The binder covers a mostly helical surface of TnpV, a protein from Brachybacterium, where aromatic and aliphatic side chains lie among charged and polar ones. It is a 69-residue minibinder that meets this surface mainly with its second and fourth helices.

Target sequence, possibly a single domain of the protein: MNKYAQLLKRQWETADPTYVSSLSDPTTHFAQMGERVQDEVQELTPSLEGTDQPGETYLQKVGRLNAARQQAEEIVLAEYQPPSVSPEPDEPEDWDEMSHDEQETWIRQNVPTGEQQDEMLQSLEARRLNRTIVLGASSEPRTDPED

Starting binder: SELIEILVLAGIDFTEDEAFYVLAQYINNEEYDELRLLEKYLKKDSAFYKIIKKGLEELVEEGYIKEEN

Modelled complex:
């Protein structure tokens, strides 16, 4: 079972354990899903790599290729991941017209307490500060220390 | 990895693009000792050897590995 199969199995077990329990052979199910993801990532990645840059070192090129693969992984996995991270209730049509307090209240009432709720509240706070179309404010640039 | 090492020992030639993906794979896995070993088995007049050697030189320059073990 490849890394995508292991990831998808964990995500589906968390998001919809009843569905997973209904499968006659969960291991084969997720193994096949993971193989499809792997094939689609390999097929998509070249289109995201770009071209060699002037003065680019080999290590810099490795970073560019890794970023392309990670982007392909994000695109492809979105088709296979459970929908549980999306707000299943319809988001209010007037979301953008709601005040910060109204938006915060909606998140607290409609999103279960946990990591997703915390991320949405944090993103809401970052958006309030910018008051612009800042689509990249969904996560703060916190670098994990690398060993 | 093991498959790449088997192919090299079998004498399979790689294009420059394929050789770079091999280098990238060793770097991503932090298999630096294995990369040094691969260098020793490559024909020194091949494009593959030149790419692997330049990759090792960059790793030393950037401080990921020492010049000698």
């Amino acid at each position: 079972m490849n890394k995508y199969a292991q990831l998808l199995k964990r995500q589906w077990e968390t998001a919809d354990p009843t569905y997973v329990s209904s499968l006659s052979d969960p291991t084969t199910h997720f193994a096949q899903m993971g193989e499809r993801v792997q094939d689609e990532v390999q097929e998509l990645t070249p289109s995201l790599e770009g071209t060699d840059q002037p003065g680019e070192t080999y290590l810099q090129k490795v970073g560019r290729l890794n970023a392309a693969r990670q982007q392909a992984e994000e695109i492809v996995l979105a088709e296979y991941q459970p929908p549980s991270v999306s707000p299943e209730p319809d988001e209010p049509e007037d979301w953008d017209e709601m005040s910060h307090d109204e938006q915060e209240t909606w998140i607290r009432q409609n999103v279960p307490t946990g990591e997703q709720q915390d991320e949405m509240l944090q993103s809401l706070e970052a958006r309030r500060l910018n008051r612009t179309i800042v689509l990249g404010a969904s996560s703060e640039p916190r670098t994990d220390p690398e060993d | 990895s093991e498959l790449i090492e088997i192919l090299v020992l079998a004498g399979i030639d790689f294009t420059e693009d394929e050789a770079f993906y091999v280098l990238a794979q060793y770097i991503n896995n932090e298999e630096y000792d294995e990369l040094r070993l691969l260098e020793k088995y490559l024909k020194k007049d091949s494009a593959f050897y030149k790419i692997i050697k330049k990759g090792l030189e960059e790793l030393v320059e950037e401080g990921y590995i020492k010049e000698e073990n």

The target's Tyr58, Leu59, Val62 and Leu65 form a hydrophobic patch, bordered by its Glu49, Thr57, Lys61 and Asn66. Every structure and binding effect here comes from evaluating computer models of the interface, and none is measured. Each step makes several mutations in the working design, the best binder so far, and is compared with it.

## Step 1

On helix 2, the binder's Tyr21 hydrogen-bonds to target Glu49 and lies against Leu65, while Gly55 on helix 4 grazes target Tyr58. What do Y21A and G55E do?

They are predicted to destabilize the complex greatly, and no reliable binding pose emerges. Alanine cannot make the hydrogen bond, and glutamate may crowd the target's ring. Both are discarded.

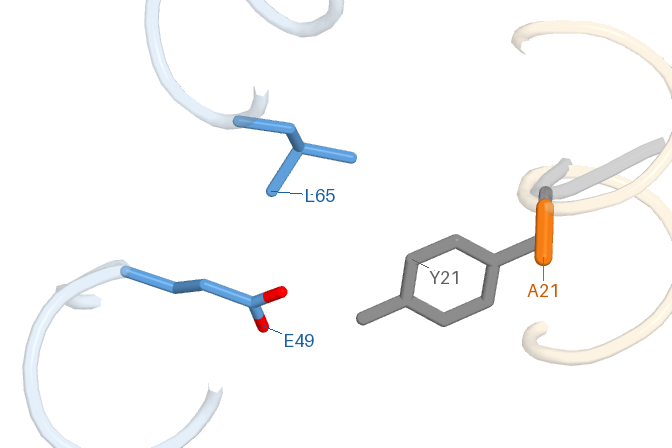
Y21A beside target Glu49 and Leu65, with the old side chain gray, the new one orange and target residues blue. Dashes in these pictures mark polar contacts in a single prediction; the text follows the consensus of the predictions, so the two can differ.

## Step 2

The binder's Ala24 rests on target Val62. Its Glu58 packs against target Thr57, Tyr58 and Leu59 and hydrogen-bonds to the backbone of the latter two. How do A24Q and E58Q fare?

The calculation strongly disfavors them and cannot place the binder with confidence. Glutamine may be too long for position 24, and at 58 it is probably a weaker acceptor for backbone NH groups than a carboxylate.

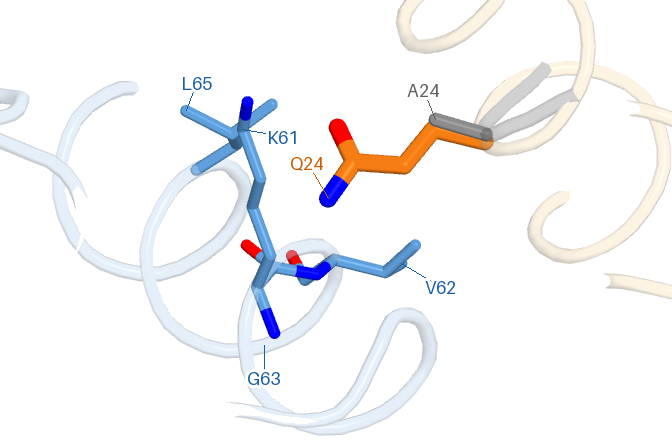
A24Q with target Lys61, Val62 and Leu65.

## Step 3

Ile4, on the binder's first helix, has no lasting contact, whereas Ile51 on helix 4 leans on target Tyr58. What follows from shortening both, with I4A and I51V?

The pair is expected to enhance affinity and joins the working design. Val51 still meets Tyr58, but the pose shifts. Binder Tyr21 now also packs on Glu49, the Ala24 backbone hydrogen-bonds to Asn66, Asn28 trades its hydrogen bond to Asn66 for packing, and Phe20 leaves Leu65. The smaller side chains may let the binder settle differently.

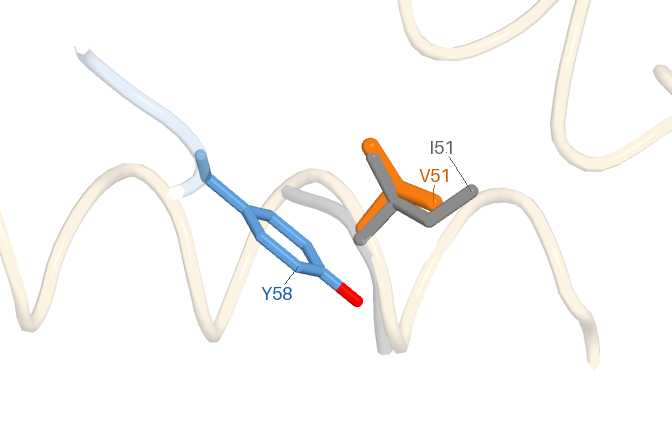
I51V next to target Tyr58.

## Step 4

Binder Ala24 touches target Val62 and bonds to Asn66 through its backbone, and Asn28, a turn away, also lies against Asn66. What is the effect of A24V with N28F?

Affinity is expected to fall sharply, and the model finds no dependable pose. Added bulk on this face may hold helix 2 away from the target's helix. Neither mutation is kept.

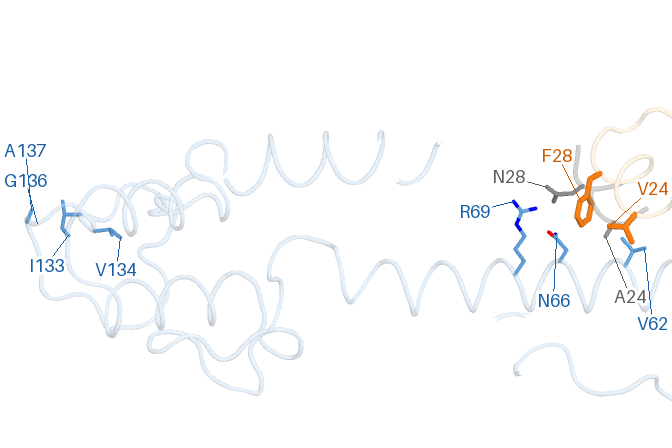
A24V and N28F with target Val62, Asn66 and Arg69.

## Step 5

The binder's Glu16 only brushes target Tyr58, and its Leu59 packs against the target's own Leu59. Do E16G and L59F help or hurt?

They are expected to hurt badly, leaving the binder's position uncertain. Glycine tends to weaken a helix, and a rigid ring may fit poorly where two leucines met.

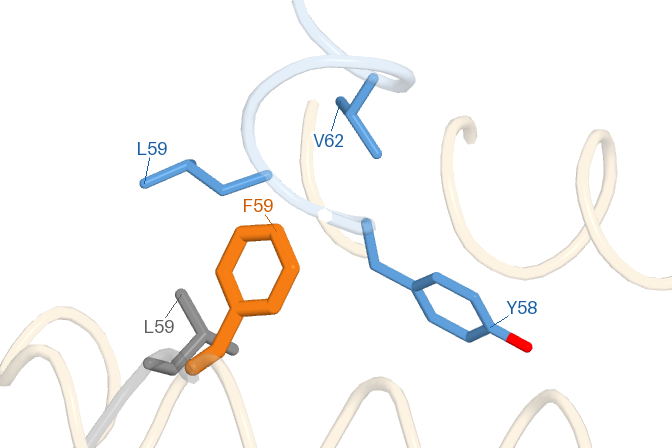
L59F with target Tyr58, Leu59 and Val62.

## Step 6

Binder Phe20 lies on target Tyr58 and Lys61, and Asn28 on target Asn66. How does the complex respond to F20V and N28G?

It is predicted to become more stable, so both carry forward. Val20 keeps both partners, and Gly28 hardly reaches Asn66. Binder Glu16 gains a hydrogen bond to Tyr58, although Asp17 comes near the like-charged target Asp52. Less bulk plausibly lets helix 2 seat better.

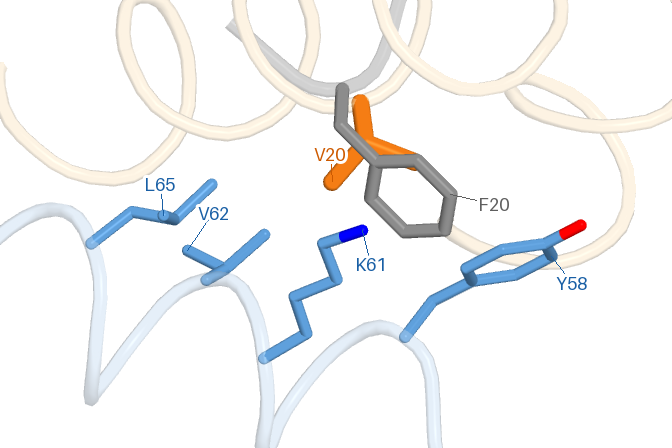
F20V among target Tyr58, Lys61, Val62 and Leu65.

## Step 7

Binder Ala24 now contacts target Val62, Leu65 and Asn66, while binder Leu59 still meets target Leu59. What comes of A24I and L59T?

The pair is heavily disfavored by the calculation, with no trustworthy pose. Isoleucine probably overfills alanine's space, and the short, polar threonine would cover a leucine poorly.

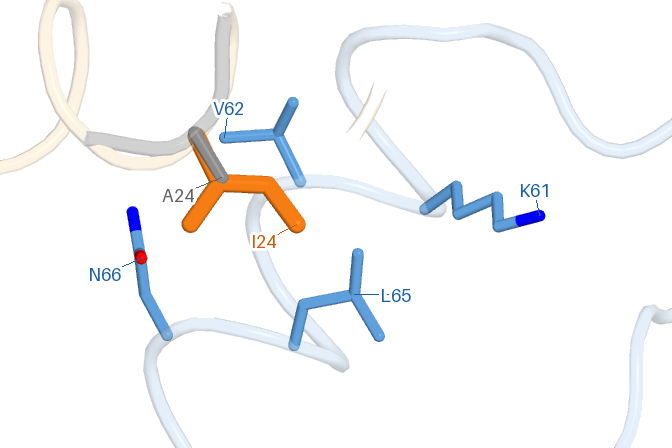
A24I with target Val62, Leu65 and Asn66.

## Step 8

The binder's Tyr21 bonds to target Glu49 and touches Leu65. Along helix 4, Val51 meets target Tyr58, Glu58 holds the backbone of target Tyr58 and Leu59, and Leu59 meets its namesake. What happens with Y21F, V51M, E58M and L59Y?

A large loss of affinity is expected, and the binder finds no well-defined position. Phenylalanine and methionine remove the hydrogen-bonding groups at 21 and 58, a likely cost, though the larger residues at 51 and 59 could contribute.

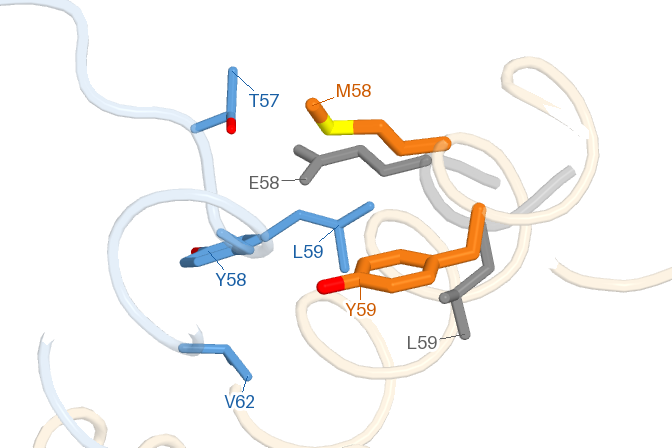
E58M and L59Y with target Thr57, Tyr58, Leu59 and Val62.

## Step 9

Binder Tyr21 contacts target Glu49 and Leu65, and Ile27 contacts Val62. In the binder's closing loop, Tyr64 rests on target Leu59 and Glu67 has no regular partner. How do Y21R, I27V, Y64I and E67P compare?

The calculation favors them, and all four enter the working design. In a shifted pose, Arg21 forms a salt bridge with Glu49 while still lying on Leu65, and Val27 stays on Val62. Ile64 only skims target Leu59, binder Glu62 stops packing there, and Pro67 stays clear. Arginine suits neighboring acidic and hydrophobic partners, but its share of the gain is not isolated.

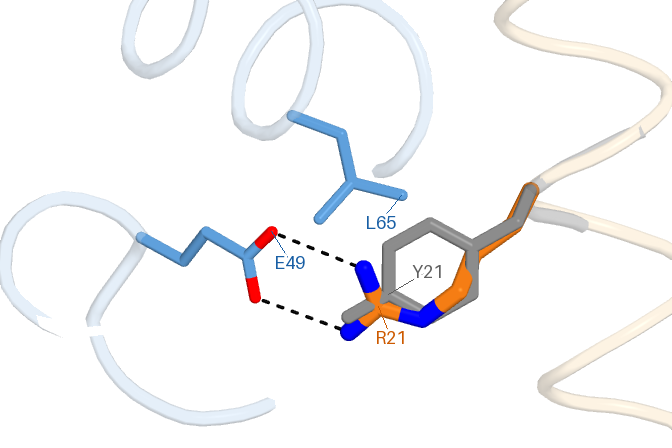
Y21R with target Glu49 and Leu65.

## Step 10

Neither the binder's Glu5, on helix 1, nor its Glu31, in a loop, touches the target consistently. What do E5H and E31I bring?

They are predicted to destabilize the complex severely, and no credible pose remains. The contacts do not explain this, and both glutamates stay.

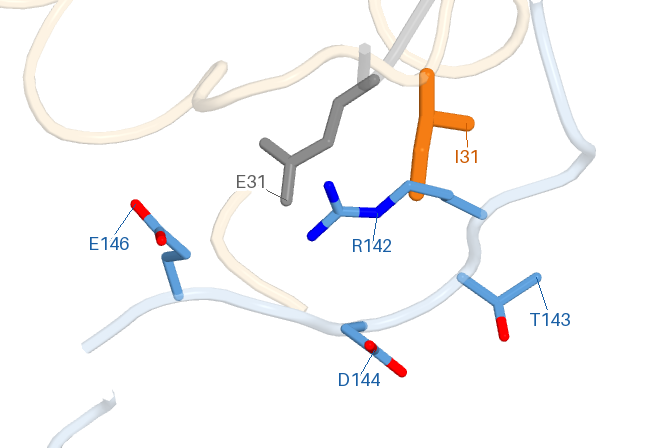
E31I with target Arg142, Thr143, Asp144 and Glu146.

## Step 11

Binder Gly55 grazes target Tyr58 and Leu59, the same residues whose backbone binder Glu58 holds. What if G55E is combined with E58W?

This is expected to hurt a great deal, and the model cannot settle on a pose. Tryptophan cannot accept those hydrogen bonds, and a glutamate a turn away may obstruct the target instead of replacing them.

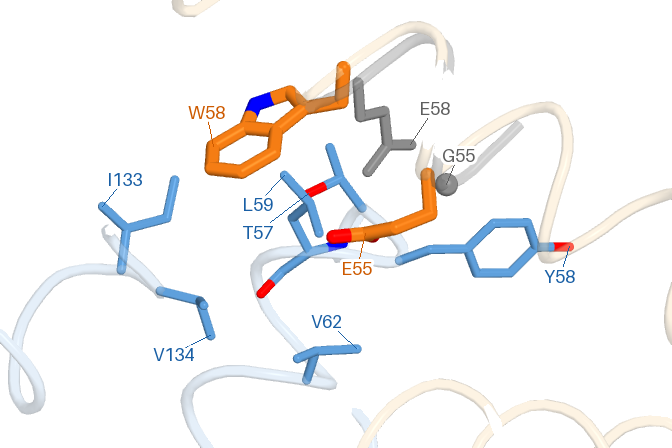
G55E and E58W with target Thr57, Tyr58, Leu59 and Val62.

## Step 12

The binder's Ala24 sits against target Val62 and Leu65 with its backbone bonded to Asn66, and Ile64 skims target Leu59. Where do A24H and I64L lead?

Predicted affinity drops steeply, and the pair is dropped. His24 packs on Val62, Leu65 and Asn66 and hydrogen-bonds to Asn66, but the pose moves and Leu64 has no stable contact. The ring may make its contacts at the price of displacing the binder.

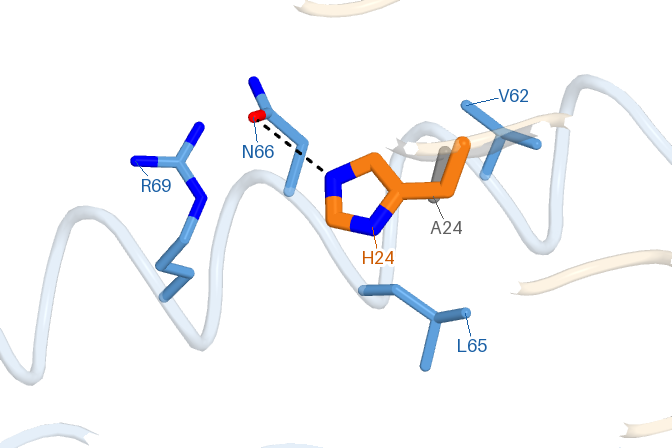
A24H with target Val62, Leu65, Asn66 and Arg69.

## Step 13

Binder Glu16 packs on and hydrogen-bonds to target Tyr58, while Arg21 pairs with Glu49 and covers Leu65. What is the result of E16F and R21A?

The calculation goes strongly against them and yields no convincing pose. Neither replacement can make its predecessor's polar interaction, so helix 2 probably loses two anchors at once.

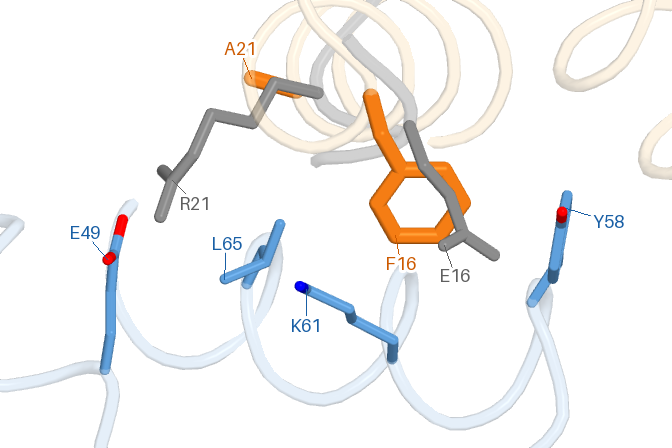
E16F and R21A with target Glu49, Tyr58, Lys61 and Leu65.

## Step 14

The binder's Gly28 lightly touches target Asn66 and Arg69. Glu2 near its N-terminus and Leu37 on helix 3 make no steady contact. How do E2S, G28S and L37I fare?

They are expected to help and are adopted together. Ser28 hydrogen-bonds to Arg69, Ser2 and Ile37 remain off the interface, and binder Ala24 loses its packing on Leu65. A hydroxyl with little added bulk is the likeliest benefit, though indirect effects of the other two are possible.

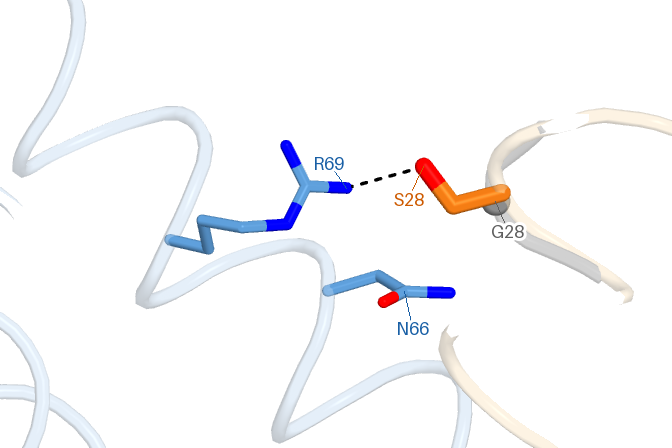
G28S with target Asn66 and Arg69.

## Step 15

Binder Arg21 engages target Glu49 and Leu65. Binder Leu59 packs on target Leu59, which Ile64 just reaches. What do the conservative mutations R21K, L59V and I64L do?

They are expected to reduce affinity and are set aside. Lys21 scarcely meets either partner, and the salt bridge is gone. Val59 keeps its contact, Leu64 stays marginal, and binder Glu62 regains target Leu59. Arginine's reach and broad guanidinium group seem to matter beyond its charge.

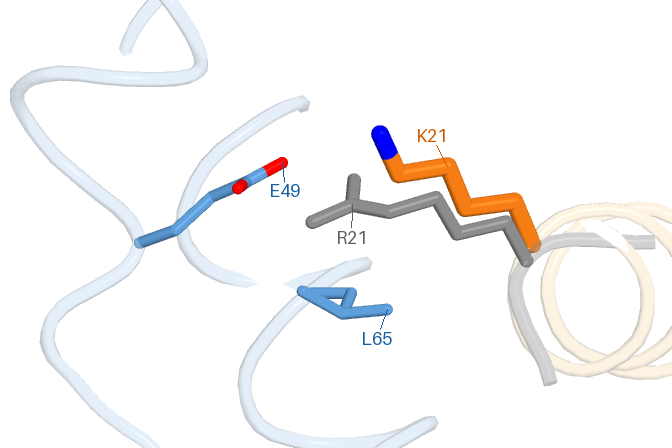
R21K with target Glu49 and Leu65.

## Step 16

The binder's Val20 lies on target Tyr58 and Lys61, and its Glu62 brushes target Leu59. What changes with V20Y and E62Q?

The complex is predicted to be far less stable. Both new residues keep the old contacts, and binder Glu58 gains packing and a hydrogen bond with Thr57. However, Glu16 loses Tyr58 and Arg21 leaves Leu65. The ring may disturb its neighbors, consistent with Glu16 gaining its bond when Phe20 was replaced.

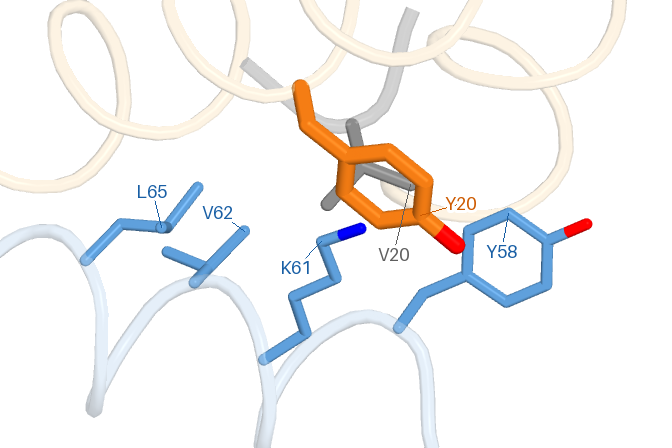
V20Y among target Tyr58, Lys61, Val62 and Leu65.

## Step 17

Binder Leu23 packs on target Val62 and Lys54 on Tyr58. Binder Glu58 holds the backbone of target Tyr58 and Leu59, and binder Leu59 packs on the latter. How are L23Y, K54H, E58Q and L59Q received?

They are strongly disfavored by the calculation, which leaves the pose unresolved. Polar groups replace plain hydrocarbon at 23 and 59, and position 58 loses its charge. Any of these could be responsible, as could the ring at 54.

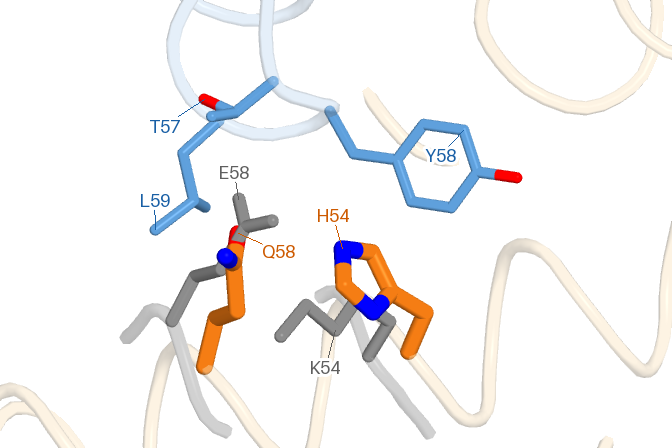
K54H and E58Q with target Thr57, Tyr58 and Leu59.

## Step 18

The binder's Arg21 pairs with target Glu49 and lies on Leu65, Val27 meets Val62, and Gly55 grazes target Tyr58 and Leu59. What do R21I, V27M and G55L do?

They are expected to reduce affinity greatly and are not kept. Ile21 loses the salt bridge and barely reaches Leu65. Met27 stays on Val62, Leu55 packs on Tyr58 and Leu59, and binder Glu58 picks up Thr57, but Leu23 comes off Val62. The added packing apparently cannot offset these losses.

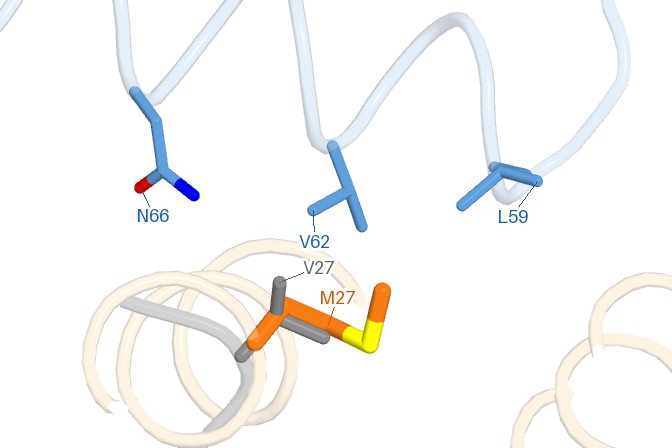
V27M with target Leu59, Val62 and Asn66.

## The resulting design

The best design combines the mutations of steps 3, 6, 9 and 14. The calculation favors it far above the starting binder and models its interface with confidence.

Final binder: SSLAEILVLAGIDFTEDEAVRVLAQYVSNEEYDELRILEKYLKKDSAFYKVIKKGLEELVEEGIIKPEN

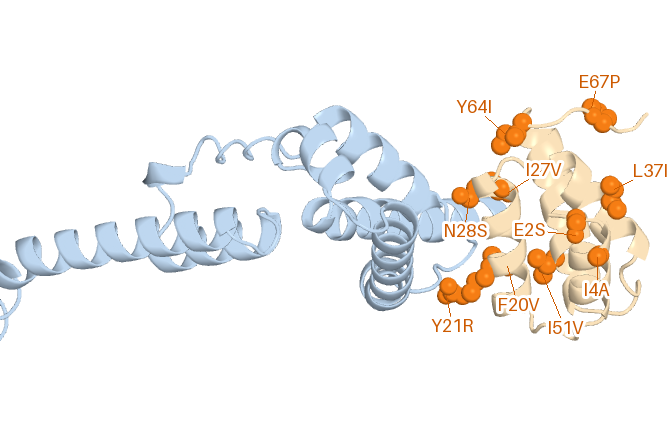
The final complex, with the target pale blue, the binder pale orange and side chains that differ from the start as orange spheres.

## What this target wants

The predictions favor compact aliphatic side chains over the target's hydrophobic patch: binder Val20 and Val51 on Tyr58, Leu23, Ala24 and Val27 on Val62, and Leu59 on target Leu59. Binder Lys54 adds packing on Tyr58.

Around the patch, they favor well-placed polar groups. Binder Glu58 holds the backbone of target Tyr58 and Leu59, Glu16 hydrogen-bonds to Tyr58, Arg21 pairs with Glu49 while covering Leu65, and Ser28 bonds to Arg69. Binder Asp17 forms a salt bridge with Lys61, though it also lies near Asp52.

They disfavor designs that enlarge Ala24 or Gly55, replace Glu58 or Leu59, put tyrosine at 20 or phenylalanine at 28, or exchange Arg21 for lysine, alanine or isoleucine. Because mutations always came in groups, these preferences are inferences, best supported where a pattern recurs, as at binder positions 21, 24, 55, 58 and 59.